# Editing a nanobody against a Flavobacteriaceae lipocalin

A phenylalanine on a loop of the target, a lipocalin family protein from Flavobacteriaceae, offers its ring to the nanobody's CDR2 and neighbouring framework. On another target loop, an isoleucine meets CDR1 and CDR3. All structures here are computed models, and all binding outcomes are predictions rather than measurements.

Target sequence: MKKLVAIVSIIAFTIGCSESEDNLEVTQENLVGNWKLIQAYNDPGDGSGDFEPVQDGYRFTLNEDGTFTSERLIECATGTYTIEDNTKLVFNYDCDNFTEVYIDIIRFSGNDLITSPREPFACIEGCSKKFSKNGLFF

Starting nanobody: QVQLVETGGGLVQPGGSLRLSCTASGFTFRIYAMTWYRQAPGKQRELVAVIEDYPPSTNYTDSVRGRFTISRDNTKNMVYLQMNSLKPEDTAVYYCNVQGSRSWGQGTQVTVSS

A model of the two together, with the target as the first chain:
Amino acid sequence: MKKLVAIVSIIAFTIGCSESEDNLEVTQENLVGNWKLIQAYNDPGDGSGDFEPVQDGYRFTLNEDGTFTSERLIECATGTYTIEDNTKLVFNYDCDNFTEVYIDIIRFSGNDLITSPREPFACIEGCSKKFSKNGLFF
Amino acid sequence: QVQLVETGGGLVQPGGSLRLSCTASGFTFRIYAMTWYRQAPGKQRELVAVIEDYPPSTNYTDSVRGRFTISRDNTKNMVYLQMNSLKPEDTAVYYCNVQGSRSWGQGTQVTVSS
Repeated sequence: MKKLVAIVSIIAFTIGCSESEDNLEVTQENLVGNWKLIQAYNDPGDGSGDFEPVQDGYRFTLNEDGTFTSERLIECATGTYTIEDNTKLVFNYDCDNFTEVYIDIIRFSGNDLITSPREPFACIEGCSKKFSKNGLFF
Repeated sequence: QVQLVETGGGLVQPGGSLRLSCTASGFTFRIYAMTWYRQAPGKQRELVAVIEDYPPSTNYTDSVRGRFTISRDNTKNMVYLQMNSLKPEDTAVYYCNVQGSRSWGQGTQVTVSS
């Protein structure tokens, strides 16, 4: 009986109380890192949509110095980013012969980043993407 | 290098339909979002529709939603735009592209006129 109580106590201590239930705040500290596209929201136009797995999802990296790299666009992989109003991630692409601004509305779902395109093409519904950070998408 | 060839444009009456096709080459087609743009005389080129590769999530500018349908065939490296209930405001040169490319095809003219 005393030996069984000790085993139960050890098991109970390993379940973290709240870390997986809280959404990260939208901050540069939480956004810096390597991100992989793991799911995309698909809505056939009737509100019945849901996130679906993406095979071979693209990656992007946000650096502390305000630069980024991304595989999303075929001819430009680099630029600078800003975070606006704690709700927008602004990608300023800057390559030879290509300067464009892509803006996403962002939020966290736990540790996952949810993006919804705002510019150049607004996502009214049914086009959100979910990204997992480095080491979270085996 | 990215190469894009648009076909299927033409003259059609209001309320009519057209299906545009785009043949893409010079890149790994299946991993990129594909787009349709249009440009009316004297206006900027505007994004009309986008389709991801998987799942094939689509989105549309408001003026065409419910009338236009973008689709893709990864086995043929083709993207399509089915245009129904056409309006004079849809008159433009239509271009497909791969997202983030500055390489443009010649486009295909769509003219909606009675």

Numbering runs sequentially along each chain and follows no antibody scheme. Each design is compared with the working design, the best so far, which is initially the starting nanobody.

## Gly100→Met

Gly100, in the binder's CDR3, only brushes target Leu73, Ile74, Glu75, Phe98 and Tyr102. With methionine engineered here, the target is predicted to find the binder a far looser partner. No reliable binding pose emerges, perhaps because the loop lies too close to the target to fit a side chain.

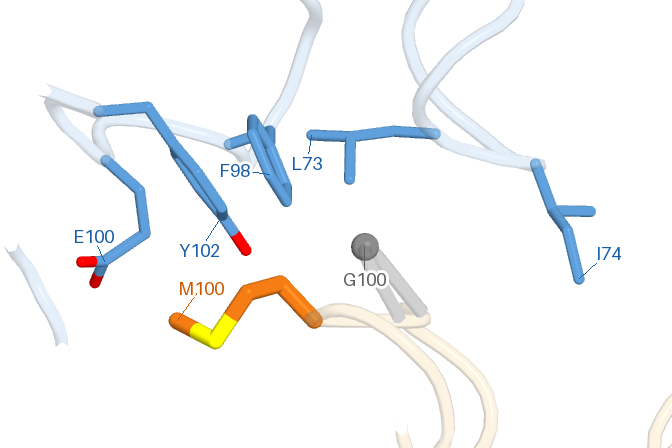
Gly100→Met, with the old residue gray, the new one orange, and target residues including Leu73, Ile74 and Phe98 blue. The close-ups each come from a single predicted structure, whose polar contacts are dashed; the description keeps to bonds found in a majority of the models.

## Arg30→Lys

Arg30 in CDR1 forms a salt bridge with target Asp56. The lysine variant's affinity is estimated to be close to that of the working design. Lysine keeps the charge but finds no lasting contact, suggesting that this bridge contributes little. Arginine stays.

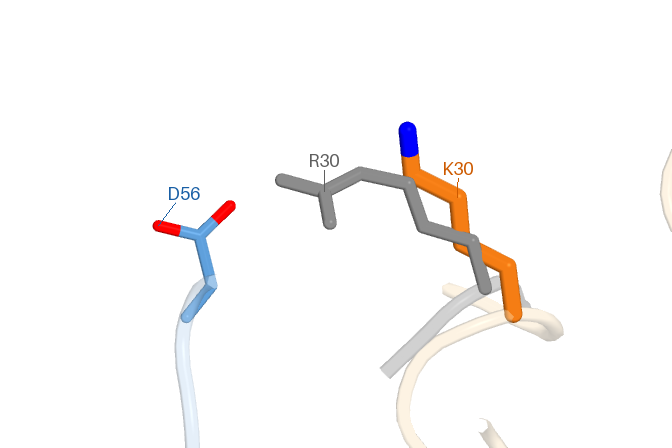
Arg30→Lys beside target Asp56.

## Phe27→Leu and Gly100→Ala

Phe27 in CDR1 rests against target Ile74, which binder Gly100 grazes. Engineered into the working design, these edits greatly loosen predicted binding. The complex cannot be modelled with confidence. Even a methyl group may crowd position 100, but losing the aromatic ring could also matter.

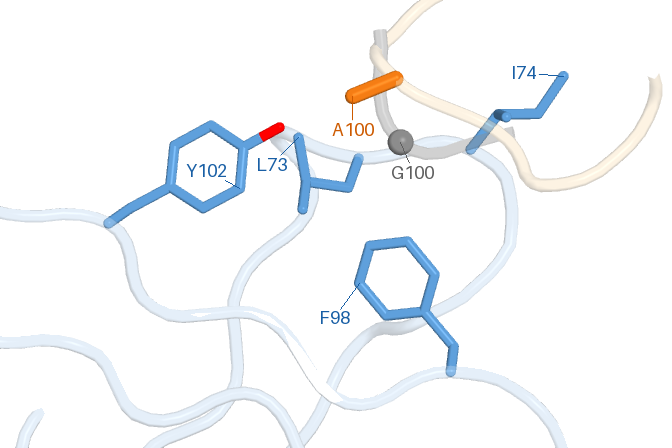
Gly100→Ala, overlaid on the earlier pose, with target Leu73, Ile74, Phe98 and Tyr102.

## Gly100→Tyr

Binder Gly100 lies near the rings of target Phe98 and Tyr102. With tyrosine in its place, the target is expected to find the binder a much looser partner. There is no dependable pose. As with methionine, added bulk or the loss of glycine's backbone freedom is the likely cause.

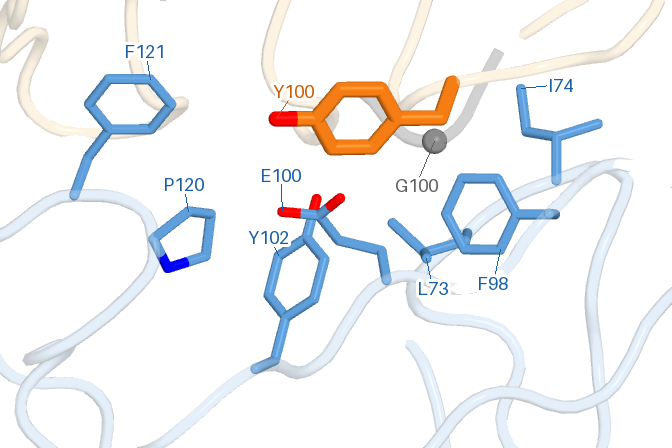
Gly100→Tyr among target residues including Leu73, Phe98, Tyr102 and Phe121.

## Ser57→Arg

Ser57 in CDR2 hydrogen-bonds to the backbone of target Tyr41. The arginine variant's estimated affinity is about that of the working design.

Arginine instead lies against target Asn42 and bonds to the backbone of Gly126. Target Lys129 gains a salt bridge with binder Asp53 and loses packing with binder Glu52. These exchanges may cancel, and the edit is not kept.

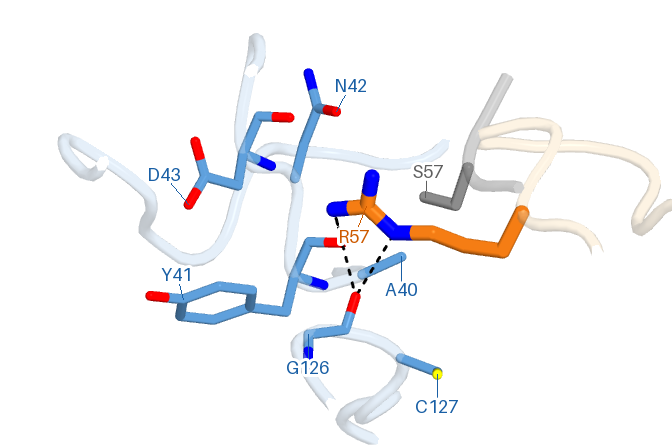
Ser57→Arg near target Tyr41, Asn42 and Gly126.

## Tyr32→Arg

Tyr32 in CDR1 sits against target Ile74. Placed in the working design, arginine is predicted to loosen binding sharply. The binder has no convincing placement. An aromatic face probably covers the nonpolar isoleucine better than a charged chain does, and nearby target Arg72 may repel the new charge.

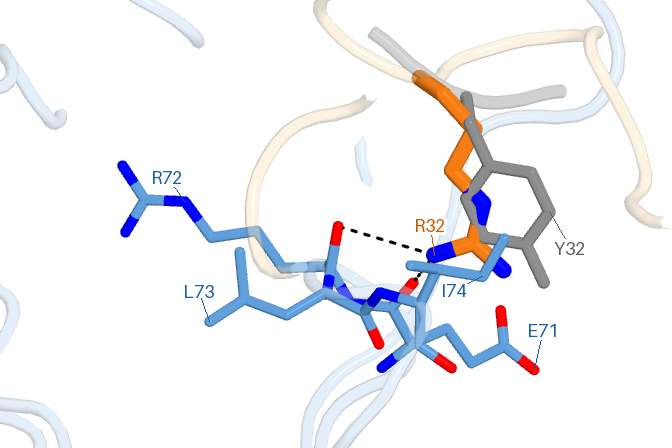
Tyr32→Arg with target Glu71, Arg72, Leu73 and Ile74.

## Tyr32→Arg and Ser103→Ala

The same replacement of the ring on target Ile74 now accompanies an edit at CDR3's Ser103, which skims target Glu75. The target is again predicted to find a far looser partner. The pose remains unresolved. Tyr32→Arg is enough to explain this, and alanine offers no evident rescue.

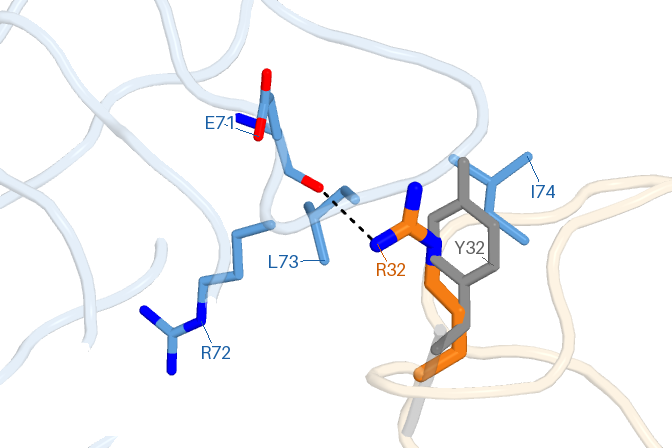
Tyr32→Arg in the paired design, beside target Arg72 and Ile74.

## Ser57→Thr and Gln99→Glu

Binder Ser57 bonds to the backbone of target Tyr41. Gln99 in CDR3 lies against target Leu73 and Tyr102 and shares a backbone hydrogen bond with Ile74. This variant's affinity is estimated to be higher, and it becomes the working design.

Both new residues keep those contacts, and Glu99 adds a salt bridge with target Arg72. Binder Arg102 loses its bridge to target Glu75, and binder Glu52 its packing against target Lys129. The new charge pair is a plausible source of the gain, although neither edit is tested alone.

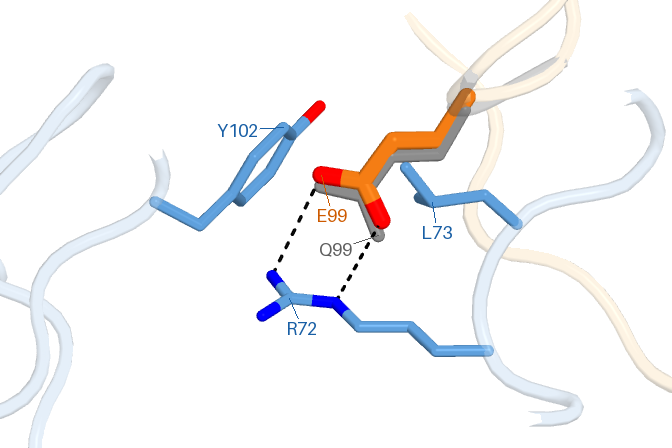
Gln99→Glu with target Arg72, Leu73 and Tyr102.

## Asn59→Asp

Asn59 in CDR2 touches target Phe121 and hydrogen-bonds to the backbone of Ala122. Engineered into the working design, aspartate loosens predicted binding.

The local contacts survive, but others shift. Binder Tyr54, Pro55 and Arg102 gain contacts, while binder Thr61 leaves target Phe121 and binder Glu99 loses its bridge to target Arg72. A charge may be costly to shield from water beside a nonpolar ring, so the neutral amide seems better suited.

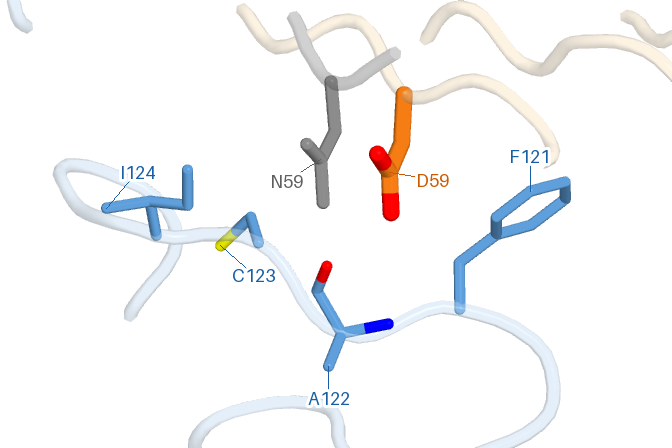
Asn59→Asp beside target Phe121, Ala122 and Cys123.

## Pro55→Arg and Thr57→Asn

In CDR2, Pro55 rests on target Ala40 and Asn42, and Thr57 bonds to the backbone of target Tyr41. With both edits, the target is expected to find an essentially unchanged partner.

Arg55 keeps the Asn42 contact and forms a salt bridge with target Glu52. Asn57 bonds to the backbone of target Gly126, and binder Tyr54 picks up target Ala40. This region seems to accept several arrangements. Neither edit is carried forward.

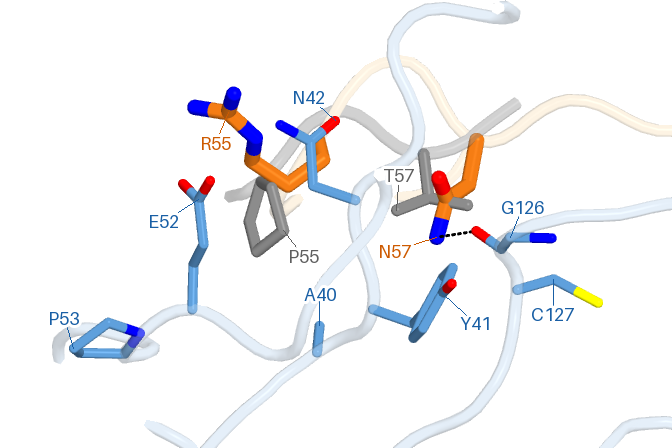
Pro55→Arg and Thr57→Asn near target Ala40, Asn42, Glu52 and Gly126.

## Arg102→Phe

Arg102 in CDR3 lies along target Asn97 and Phe98, bonds to Asn97's backbone, and uses its own backbone to bond with target Glu75. The phenylalanine variant's affinity is estimated to be lower than that of the working design.

The ring keeps the packing and the Glu75 bond, and also leans on Glu75, but the bond to Asn97 disappears. Extra packing apparently cannot replace arginine's polar tip.

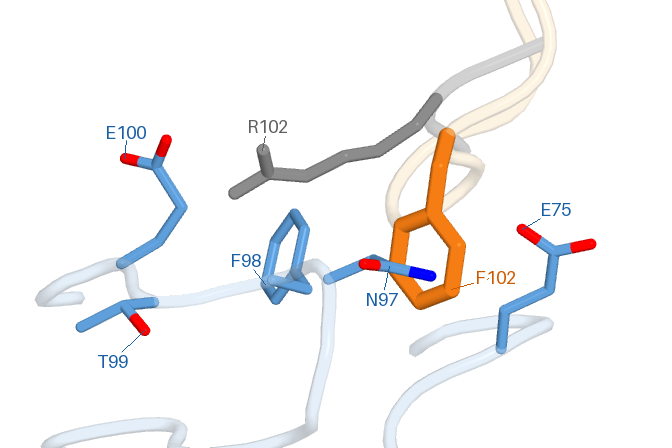
Arg102→Phe with target Glu75, Asn97 and Phe98.

## Asp53→Leu and Tyr54→Gly

In CDR2, Asp53 has no stable partner on the target, and Tyr54 only grazes target Glu52, Pro53 and Val54. Together, the edits are predicted to tighten binding greatly, and both enter the working design.

Leu53 now rests against target Leu37, while Gly54 brushes Val54. An idle charge has become a hydrophobic contact, and glycine may help the loop settle into place. Their separate contributions are unknown.

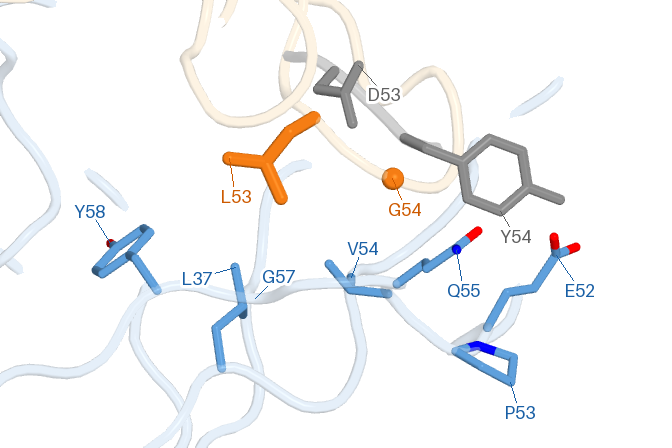
Asp53→Leu and Tyr54→Gly near target Leu37, Val54 and Tyr58.

## Tyr32→Asp and Asn59→Ser

Binder Tyr32 now covers target Arg72 and Ile74. Binder Asn59 meets target Phe121, Cys123 and Cys127 and bonds to Ala122's backbone. With these edits, the target is predicted to find a much looser partner. No trustworthy pose results. Both side chains shrink, which may strip packing from both patches, but either edit could be responsible.

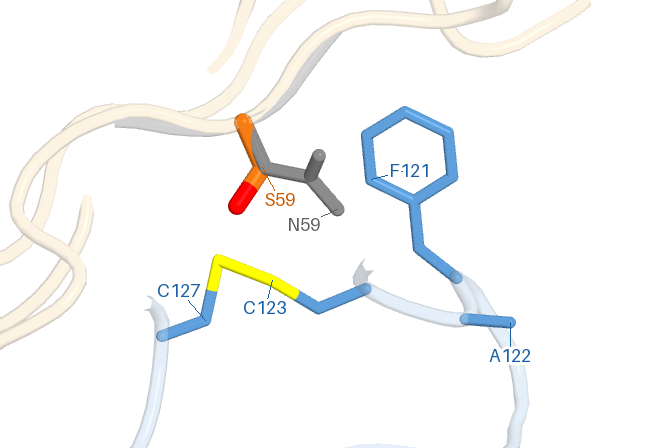
Asn59→Ser, overlaid on the earlier pose, with target Phe121, Ala122, Cys123 and Cys127.

## Leu53→Met and Gly100→Asn

Binder Leu53 contacts target Leu37, and Gly100 still skims the loop around target Ile74. The variant's estimated affinity falls far below that of the working design. Its placement is uncertain. This fits the earlier glycine replacements and leaves methionine's own effect unknown.

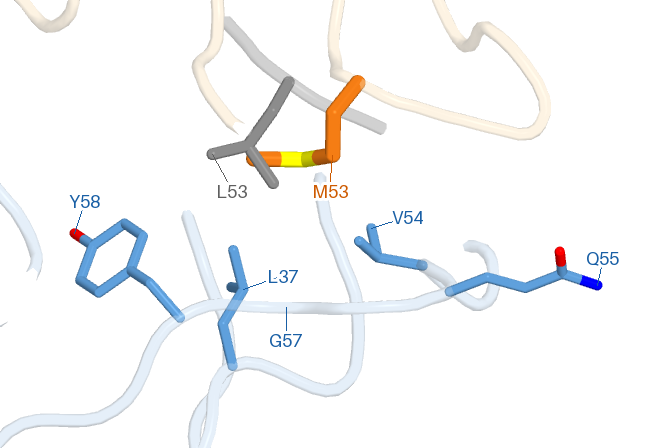
Leu53→Met beside target Leu37, Val54 and Tyr58.

## Val50→Ile

Val50 in CDR2 sits against target Phe121. Engineered into the working design, isoleucine tightens predicted binding, and the edit is kept.

Ile50 touches the same ring, while binder Arg102 loses its packing against target Asn97. No new partner explains the gain, but an extra carbon may fill the space beside Phe121 more snugly.

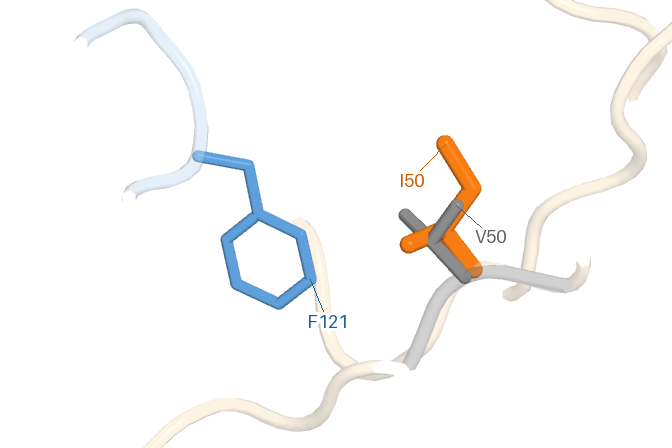
Val50→Ile with target Phe121.

## Arg30→Lys and Glu99→Pro

Binder Arg30 pairs with target Asp56. Binder Glu99 pairs with target Arg72, touches Leu73 and bonds backbone to backbone with Ile74. With both replaced, the target is expected to find a far looser partner.

Lys30 makes no lasting contact, and Pro99 keeps only the backbone bond. Binder Tyr32, Pro55 and Ser101 also lose contacts, although Thr57 gains target Ala40. Since Arg30→Lys was neutral in an earlier design, suspicion falls on proline, which removes the charge and constrains the loop.

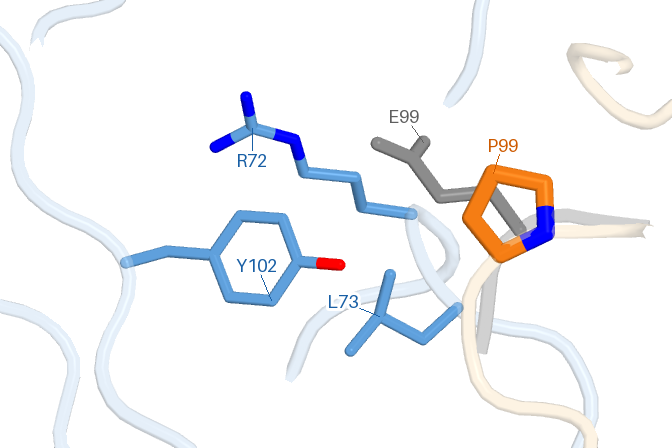
Glu99→Pro with target Arg72, Leu73 and Tyr102.

## Arg30→Asn and Gly100→Tyr

Binder Arg30 bridges to target Asp56, while Gly100 lightly meets target Leu73, Ile74, Glu75 and Phe98. This variant's affinity is estimated to be far lower than that of the working design. No clear binding arrangement appears. Gly100→Tyr did the same alone, so little can be learned about asparagine.

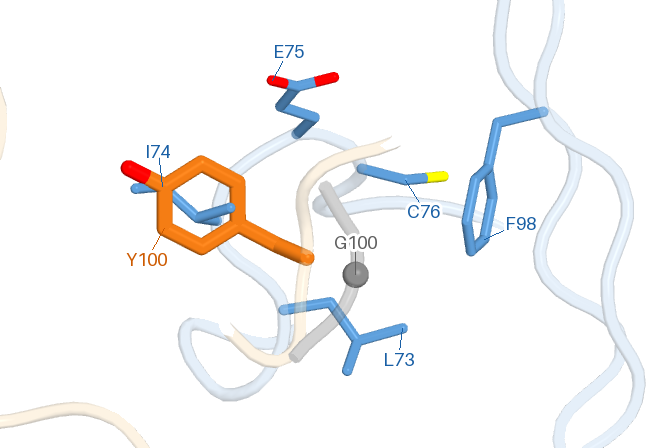
Gly100→Tyr, overlaid on the earlier pose, near target Leu73, Ile74, Glu75 and Phe98.

## Glu52→Ser and Arg102→Lys

Glu52 in CDR2 forms a salt bridge with target Lys129. Binder Arg102 engages target Glu75, Phe98 and the backbone of Asn97. Introduced together, the edits greatly loosen predicted binding.

Ser52 has no steady partner, and Lys102 keeps the Glu75 and Phe98 contacts but loses the Asn97 bond. Binder Thr57 and Thr61 also release target Tyr41 and Phe121, respectively. The missing polar links probably matter, though the cost cannot be divided between the edits.

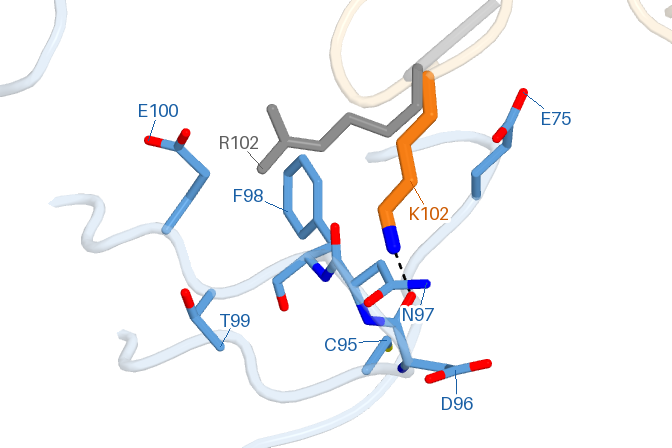
Arg102→Lys with target Glu75, Asn97 and Phe98.

## The resulting nanobody

The best design carries Val50→Ile, Asp53→Leu, Tyr54→Gly, Ser57→Thr and Gln99→Glu. It is predicted to bind far better than the starting nanobody, and its interface is modelled with confidence.

Final sequence: QVQLVETGGGLVQPGGSLRLSCTASGFTFRIYAMTWYRQAPGKQRELVAIIELGPPTTNYTDSVRGRFTISRDNTKNMVYLQMNSLKPEDTAVYYCNVEGSRSWGQGTQVTVSS

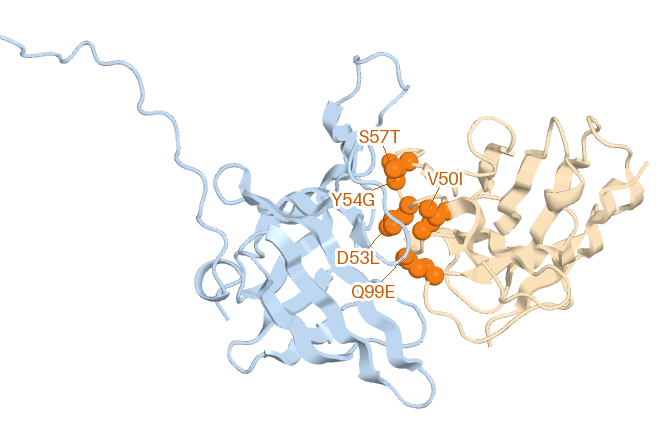
The whole complex, with the target pale blue, the binder pale orange, and side chains that differ from the start as orange spheres.

## What this target wants from a binder

Around target Ile74, the predictions favor an aromatic residue at binder position 32, accompanied by Phe27 and Val98, and glycine at 100. That glycine shows how a residue with only faint contacts can still be hard to replace. Binder Glu99 suits target Arg72, and arginine at 102 reaches the backbone of target Asn97 where phenylalanine and lysine do not.

At target Phe121, they favor isoleucine at binder position 50 and neutral asparagine at 59. Elsewhere in CDR2, they favor leucine at 53, paired with glycine at 54, to meet target Leu37, Val54 and Tyr58. Binder Glu52 is probably worth keeping opposite target Lys129. Binder positions 30, 55 and 57 appear more tolerant.

The predictions argue against any side chain at binder position 100, a charge at 32, aspartate at 59, phenylalanine at 102 and, with less certainty, proline at 99.